A nanobody against a response regulator receiver domain

The surface covered by this nanobody was a helical face and its neighbouring loops on a response regulator receiver domain-containing protein from Citreimonas salinaria. It mixed aliphatic side chains with acidic and polar ones.

Target sequence: MRNVGTTSVLILDDEVIVALDLAQTVEDAGFSVSGPFHAAAPALQAIEQAPPRAAILDVNLGGQKTSRDVAALLSDMDVPFIFLTGYDVSGSDVLEAFPAVERVSKPVDMVGLIGWVQKTVVR

Starting nanobody: QVQLQESGGGLVQAGGSLRLSCAASGRTFNTRVMGWFRQAPGKEREFVAAVRREGGRVYNADSVKGRFTISRDNAKNTVSLQMNSLKPEDTAVYYCAANGGSSSDSGGDEYWGQGTQVTVSS

Residues are numbered sequentially along each chain, without an antibody numbering scheme. All structures were computed, and each change in binding is a model's prediction for that variant's interface, not a measurement. Every design mutated the baseline, meaning the best nanobody up to that point.

The first design, p.Ser106Leu, enlarged a CDR3 residue that only grazed the target's Pro107 and Val108. It was predicted to destabilize the complex. The leucine packed against target Leu22, Val108 and Met110, but the flanking binder residues lost their backbone hydrogen bonds, and the binder's Asp109 lost its bond to target Tyr87. Fitting the leucine in probably displaced the loop.

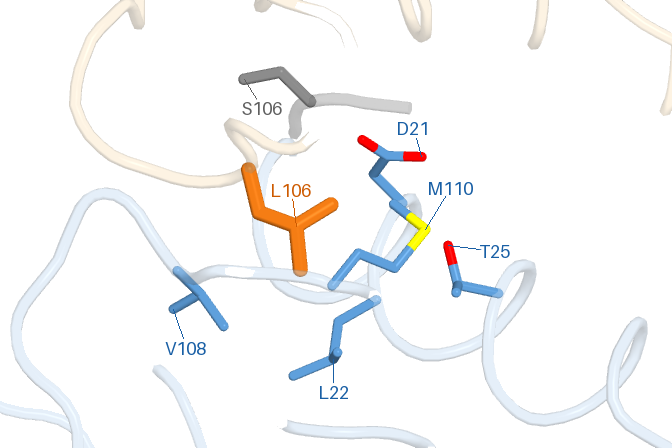
Binder p.Ser106Leu near target Leu22, Val108 and Met110, with the old binder overlaid on the new pose (old side chain gray, new orange, target residues blue). These views use one predicted model apiece and draw its polar contacts as dashes; only those that persist from model to model count as bonds in the text.

Next came p.Arg52Lys and p.Asp109His. Arg52, in CDR2, had lain against target Gln24 and formed a salt bridge with Asp28, while the binder's Asp109 had hydrogen-bonded to target Tyr87. The pair was predicted to be strongly deleterious, and no reliable pose emerged. Lysine keeps the charge but lacks arginine's reach and hydrogen-bonding geometry, though the histidine could equally have been responsible.

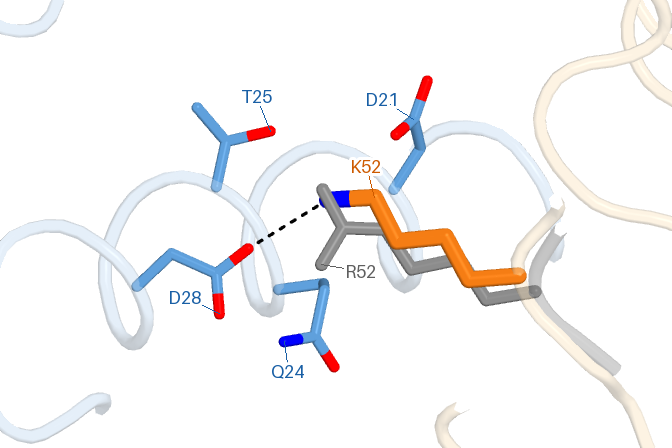
Binder p.Arg52Lys with target Asp21, Gln24, Thr25 and Asp28.

With p.Val33Ser and p.Asp105Glu, the changes fell on a CDR1 valine resting against target Ile17 and Asp21, and a CDR3 aspartate that touched target Val111 and bonded through its backbone to Met110. The prediction was deleterious. Ser33 hydrogen-bonded to target Asp21 but gave up the packing, Glu105 made little contact, and the binder's Arg32 lost its salt bridge to Asp21. The new polar bonds apparently did not repay those losses.

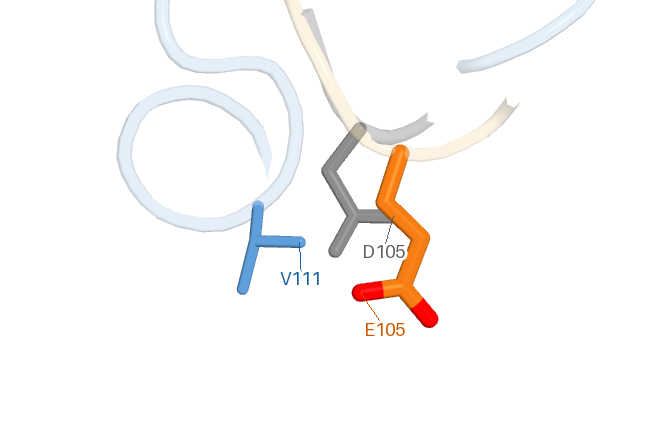
Binder p.Asp105Glu beside target Val111.

Two glycines were replaced in p.Gly35Arg and p.Gly107Arg. The first had just reached target Ile17, and the second had shared a backbone hydrogen bond with target Val108. This design was predicted to destabilize the complex severely and could not be placed with confidence. Either site may have lacked room for a long, charged side chain.

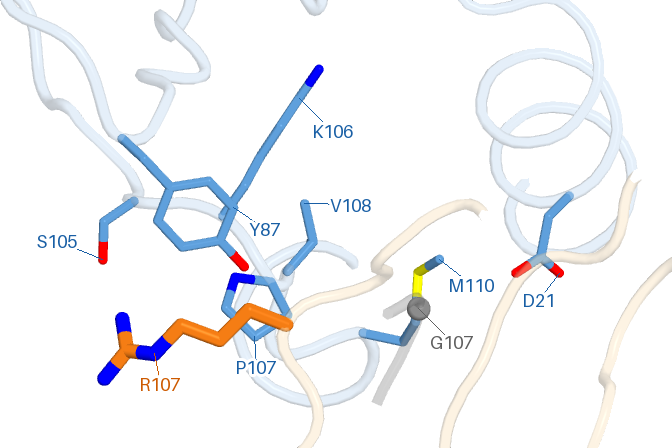
Binder p.Gly107Arg, overlaid on the earlier pose, near target Asp21, Pro107, Val108 and Met110.

The following design combined p.Arg32Lys with p.Gly108Ala. Arg32, in CDR1, had formed a salt bridge with target Asp21 and a hydrogen bond with Thr25, and Gly108 had brushed target Val18 and Pro107. Conservative as they were, the mutations were predicted to be highly deleterious, leaving the pose uncertain. Lysine may have failed to engage both partners, or the loop may have needed glycine's flexibility.

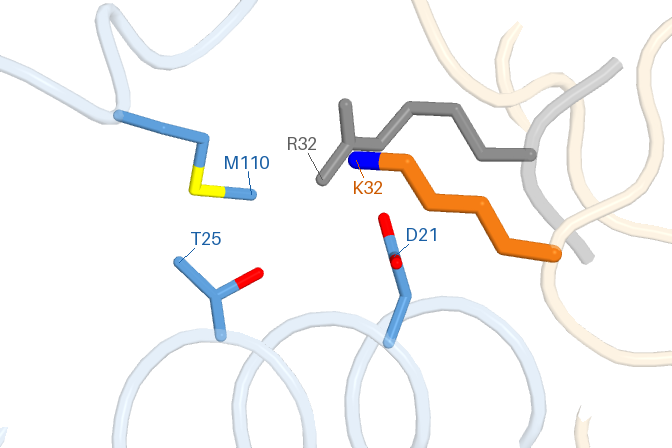
Binder p.Arg32Lys with target Asp21, Thr25 and Met110.

In p.Ser106Gly with p.Gly107Ile, the lightly contacting serine and the glycine bonded to target Val108 changed together. The result was predicted to be neutral, so the baseline stood. Ile107 kept the backbone bond and packed against target Asp21, Leu22 and Met110, while the binder's Asp105 and Asp109 lost their hydrogen bonds. Gains and losses seem to have cancelled, and position 107 could evidently hold a side chain in this context.

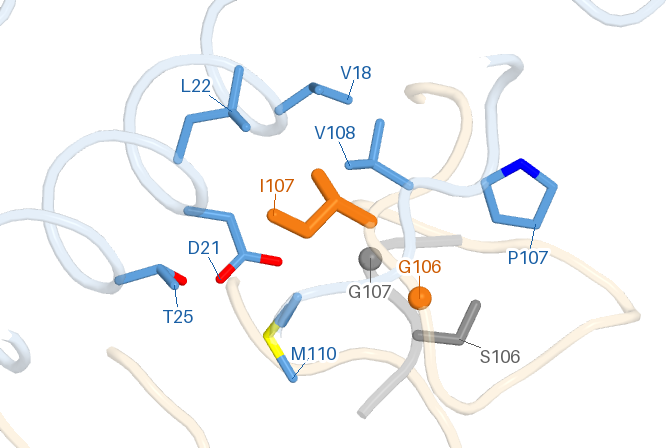
Binder p.Gly107Ile and p.Ser106Gly near target Asp21, Leu22, Val108 and Met110.

Then p.Asp105Tyr and p.Glu110Asn replaced two CDR3 acids. Asp105 had contacted target Met110 and Val111. Glu110 had packed against target Ile17, Val18 and the like-charged Glu15, while hydrogen-bonding to the backbone of Val16 and Ile17. Destabilization was predicted. The pose shifted, Tyr105 lay on target Pro107, Asn110 hardly touched its neighbours, and the backbone bond to target Val108 disappeared. Any relief of charge repulsion was presumably outweighed by loosening the loop.

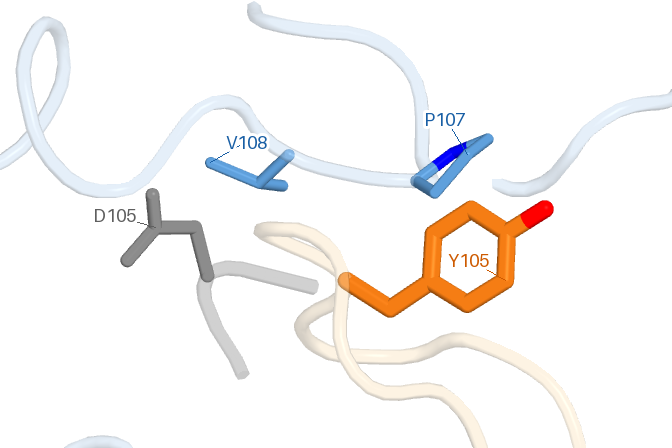
Binder p.Asp105Tyr with target Pro107 and Val108, the old binder overlaid on the new pose.

The same glutamate changed in p.Glu110Ile, accompanied by p.Ala97Asp at a residue that skimmed target Ile17. This pair was predicted to stabilize the complex and became the baseline. Ile110 packed on target Ile17 and Val18, and Asp97 on Ile17. Elsewhere, the binder's Arg52 gained a salt bridge to target Asp21, and its Asp109 moved from target Tyr87 to Pro107. Isoleucine plausibly removed the repulsion from Glu15 while suiting the aliphatic patch, although this comparison could not separate the mutations.

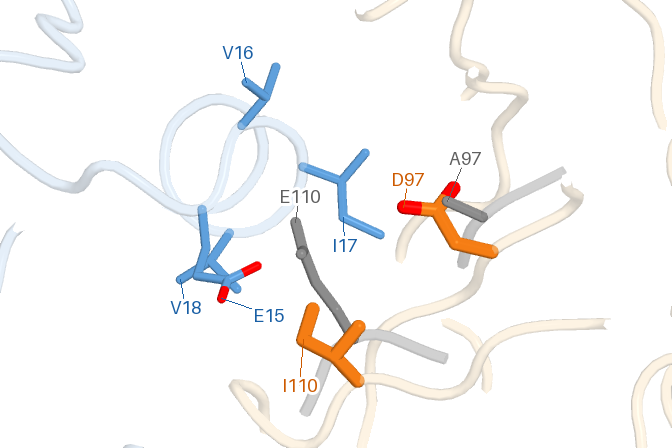
Binder p.Glu110Ile and p.Ala97Asp with target Glu15, Val16, Ile17 and Val18.

On that background, p.Asp97Ala and p.Asp109Ser altered the residues lying against target Ile17 and Pro107, respectively. A large destabilization was predicted. Both replacements made only slight contact, and the binder's Arg52 lost its bridge to target Asp21, although its Gly108 gained a backbone hydrogen bond to Tyr87. Reduced packing may have contributed, but these modest changes hardly explained so large an effect.

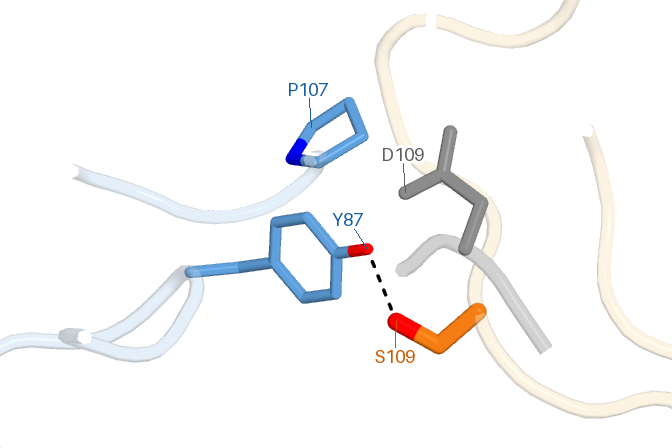
Binder p.Asp109Ser with target Tyr87 and Pro107.

Another design joined p.Asp109Ser to p.Gly107Arg, changing the binder's contacts with target Pro107 and the Val108 backbone. It was predicted to be strongly deleterious. The nanobody shifted, both new residues merely grazed Pro107, and the Val108 bond was lost, as was framework Phe47's packing on target Leu20. The arginine probably fitted poorly, though it was never tested alone.

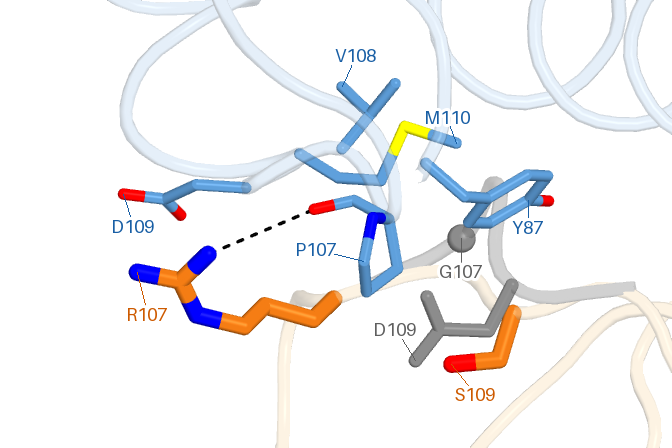
Binder p.Gly107Arg and p.Asp109Ser near target Tyr87, Pro107 and Val108, the old binder overlaid on the new pose.

Near the start of CDR3, p.Ala98Gly and p.Asn99Lys replaced an alanine in slight contact with target Ile17 and an asparagine that packed on Ile17 and hydrogen-bonded to Asp21. The complex was predicted to be greatly destabilized, with no dependable pose. Although lysine complements aspartate in charge, it may have been too long here, and glycine may have slackened the loop's base.

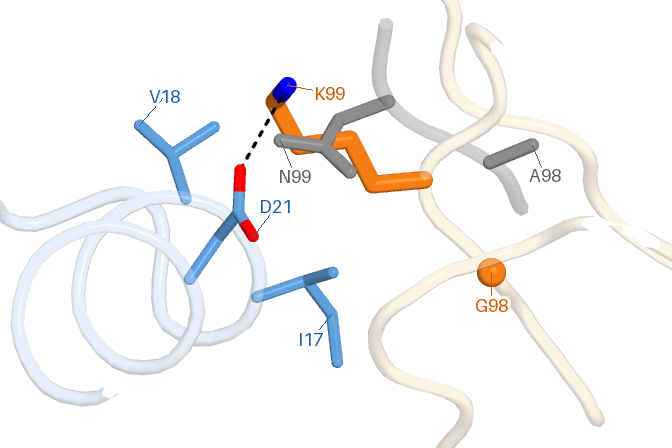
Binder p.Asn99Lys and p.Ala98Gly with target Ile17, Val18 and Asp21.

In CDR2, p.Arg57Tyr and p.Tyr59Leu changed two residues that hydrogen-bonded to target Gln24. Arg57 had also formed a salt bridge with target Glu27, and Tyr59 had packed on Leu20. The predicted effect was severely deleterious, and the model found no convincing arrangement. Tyrosine cannot form that salt bridge and leucine has no hydroxyl, so this polar edge probably lost its partners.

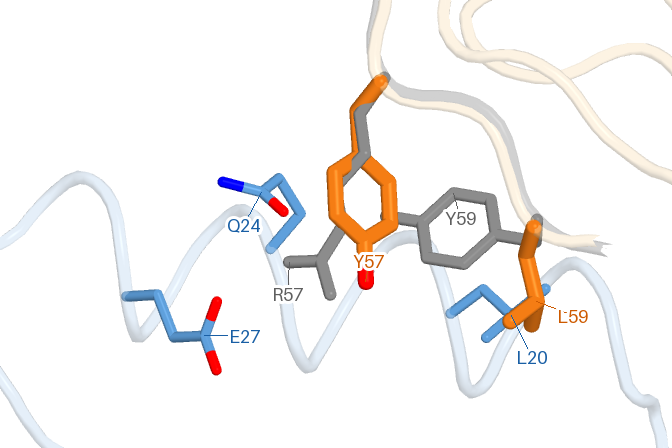
Binder p.Arg57Tyr and p.Tyr59Leu, overlaid on the earlier pose, with target Leu20, Gln24 and Glu27.

The single mutation p.Gly107Ser returned to the glycine whose backbone bonded to target Val108. It was predicted to be beneficial and was carried forward. Serine kept that bond, added a side-chain hydrogen bond to the Val108 backbone, and packed against the valine. The binder's Arg52 meanwhile exchanged its bridge to target Asp21 for a bond to the Gln24 backbone. A small hydroxyl side chain seems to have reinforced the existing pairing.

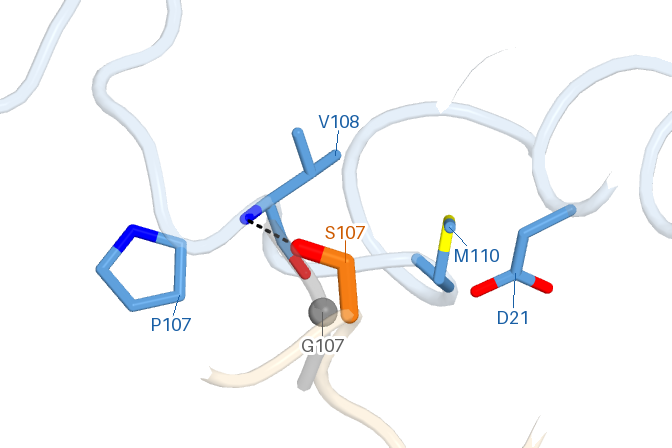
Binder p.Gly107Ser with target Asp21, Pro107, Val108 and Met110.

Next, p.Ser103Ala changed a residue with no consistent target contact, while p.Ser107Gly removed the serine engaging target Val108. Together they were predicted to destabilize the complex markedly. Gly107 no longer bonded to Val108, the binder's Arg52 switched from target Asp28 to Glu27, and its Glu54 came near the like-charged Asp28. Losing the serine at 107 probably mattered, but Ser103 may also have shaped the loop.

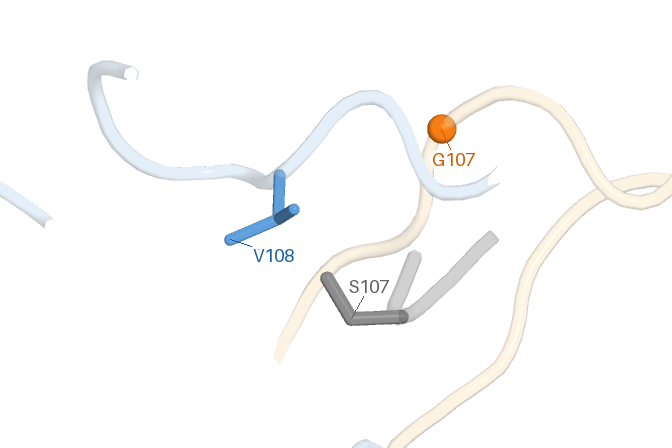
Binder p.Ser107Gly beside target Val108, the old binder overlaid on the new pose.

The pair p.Arg32Gln and p.Gly108Arg replaced the arginine bound to target Asp21 and Thr25 and a glycine whose backbone now bonded to target Tyr87. It was predicted to be highly deleterious and yielded no trustworthy pose. Glutamine cannot supply the salt bridge, and arginine may have crowded the loop. As before, the two positions changed together, so their effects could not be separated.

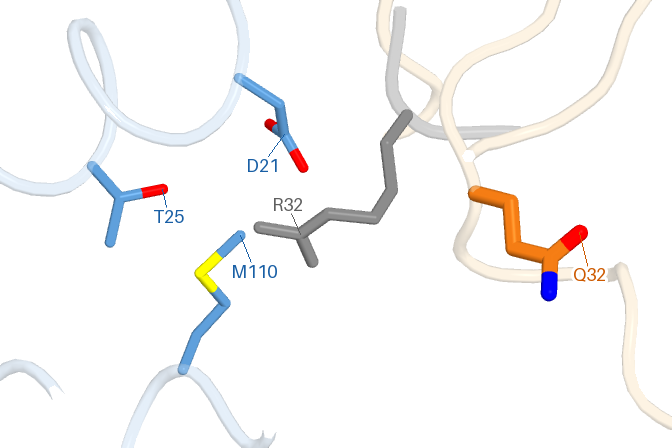
Binder p.Arg32Gln with target Asp21, Thr25 and Met110.

Combining p.Ser107Gly with p.Asp109Ser removed the serine on target Val108 and an aspartate that by now only brushed target Tyr87 and Pro107. The prediction was a large destabilization. Gly107 retained its backbone bond but lacked the serine's extra contacts, and Ser109 scarcely reached Pro107. Every design replacing the binder's Asp109 had fared very poorly, hinting at a role in loop conformation that its contacts did not reveal.

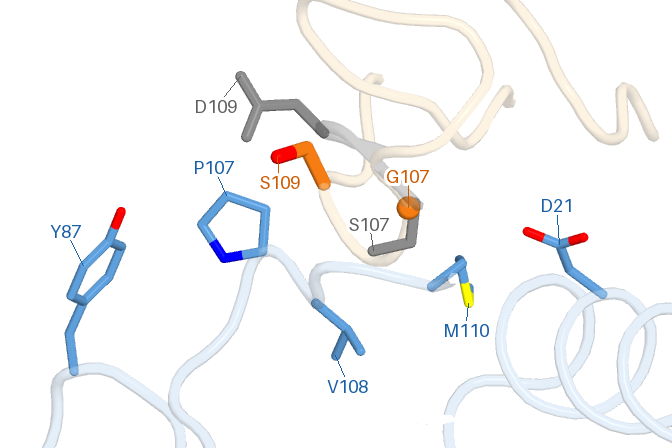
Binder p.Ser107Gly and p.Asp109Ser with target Tyr87, Pro107 and Val108.

In p.Ala50Gly with p.Asp105Val, the alanine had lightly touched target Ile17 and Leu20, and the aspartate had contacted target Met110 and Val111. These mutations were predicted to be strongly deleterious, and the pose was unresolved. Branched valine may have disfavored the backbone shape needed to bond with Met110, or glycine may have weakened the support beneath CDR2.

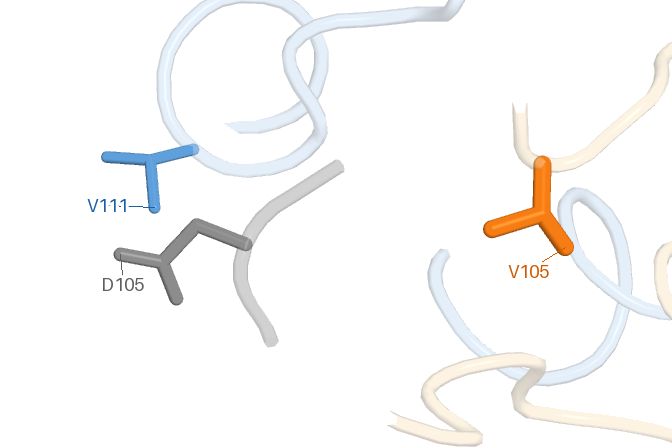
Binder p.Asp105Val, overlaid on the earlier pose, beside target Val111.

With p.Val33Met and p.Asp97Ala, two residues packing on target Ile17 changed, the valine having also touched Asp21. The design was predicted to stabilize the complex and became the baseline. Met33 kept the valine's contacts and reached target Leu20, whereas Ala97 barely met Ile17. Ser107 kept its backbone bond, but turned its side-chain contacts from target Val108 to Asp21 and Met110. Methionine's longer nonpolar side chain is the likelier source of the gain, though it was not tested alone.

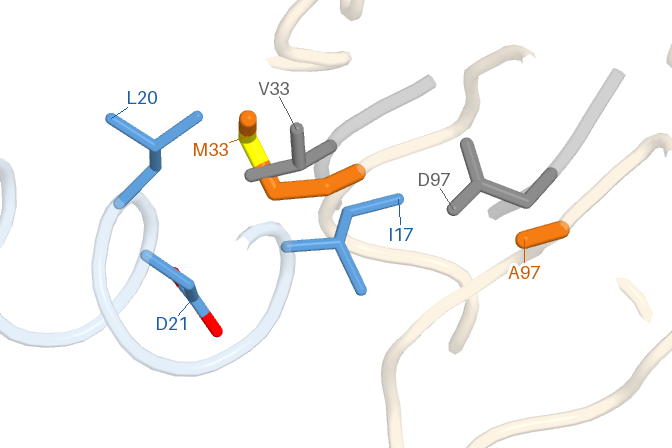
Binder p.Val33Met and p.Asp97Ala with target Ile17, Leu20 and Asp21.

That design was the best overall, with a confidently modelled interface predicted to be far more favorable than the starting one. It carried p.Val33Met, p.Gly107Ser and p.Glu110Ile, position 97 having returned to alanine.

Final nanobody: QVQLQESGGGLVQAGGSLRLSCAASGRTFNTRMMGWFRQAPGKEREFVAAVRREGGRVYNADSVKGRFTISRDNAKNTVSLQMNSLKPEDTAVYYCAANGGSSSDSSGDIYWGQGTQVTVSS

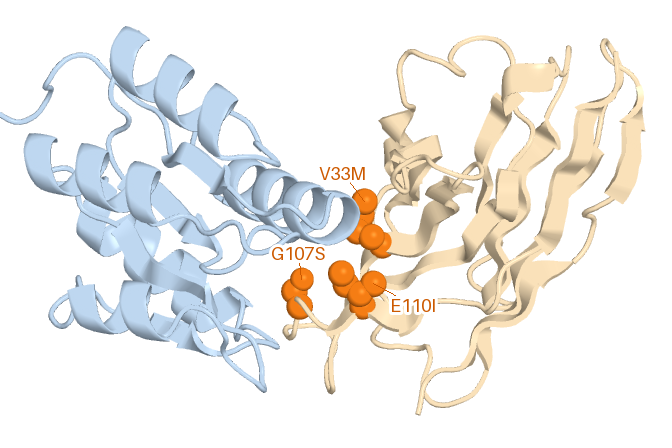
The final complex, with the target pale blue, the binder pale orange and side chains differing from the start as orange spheres.

The predictions favored nonpolar cover for the target's Val16, Ile17, Val18 and Leu20, supplied by the binder's Met33, Ile110 and the untested Phe37 and Phe47. Around that patch they favored keeping the binder's polar partners: Arg32 and Asn99 for target Asp21, Arg52 for Asp28, Arg57 for Glu27, and Tyr59 for Gln24. Along the target's Val108 to Met110 stretch, they favored backbone pairing through binder positions 105 and 107, with aspartate at 105, serine at 107, and Gly108 and Asp109 retained.

The predictions argued against an acid beside target Glu15, leucine at binder position 106, arginine at 35, 107 or 108, and swapping the interface arginines even for lysine. Most of these preferences rest on paired mutations and remain tentative. Only the predicted cost of Leu106 and benefit of Ser107 came from single changes.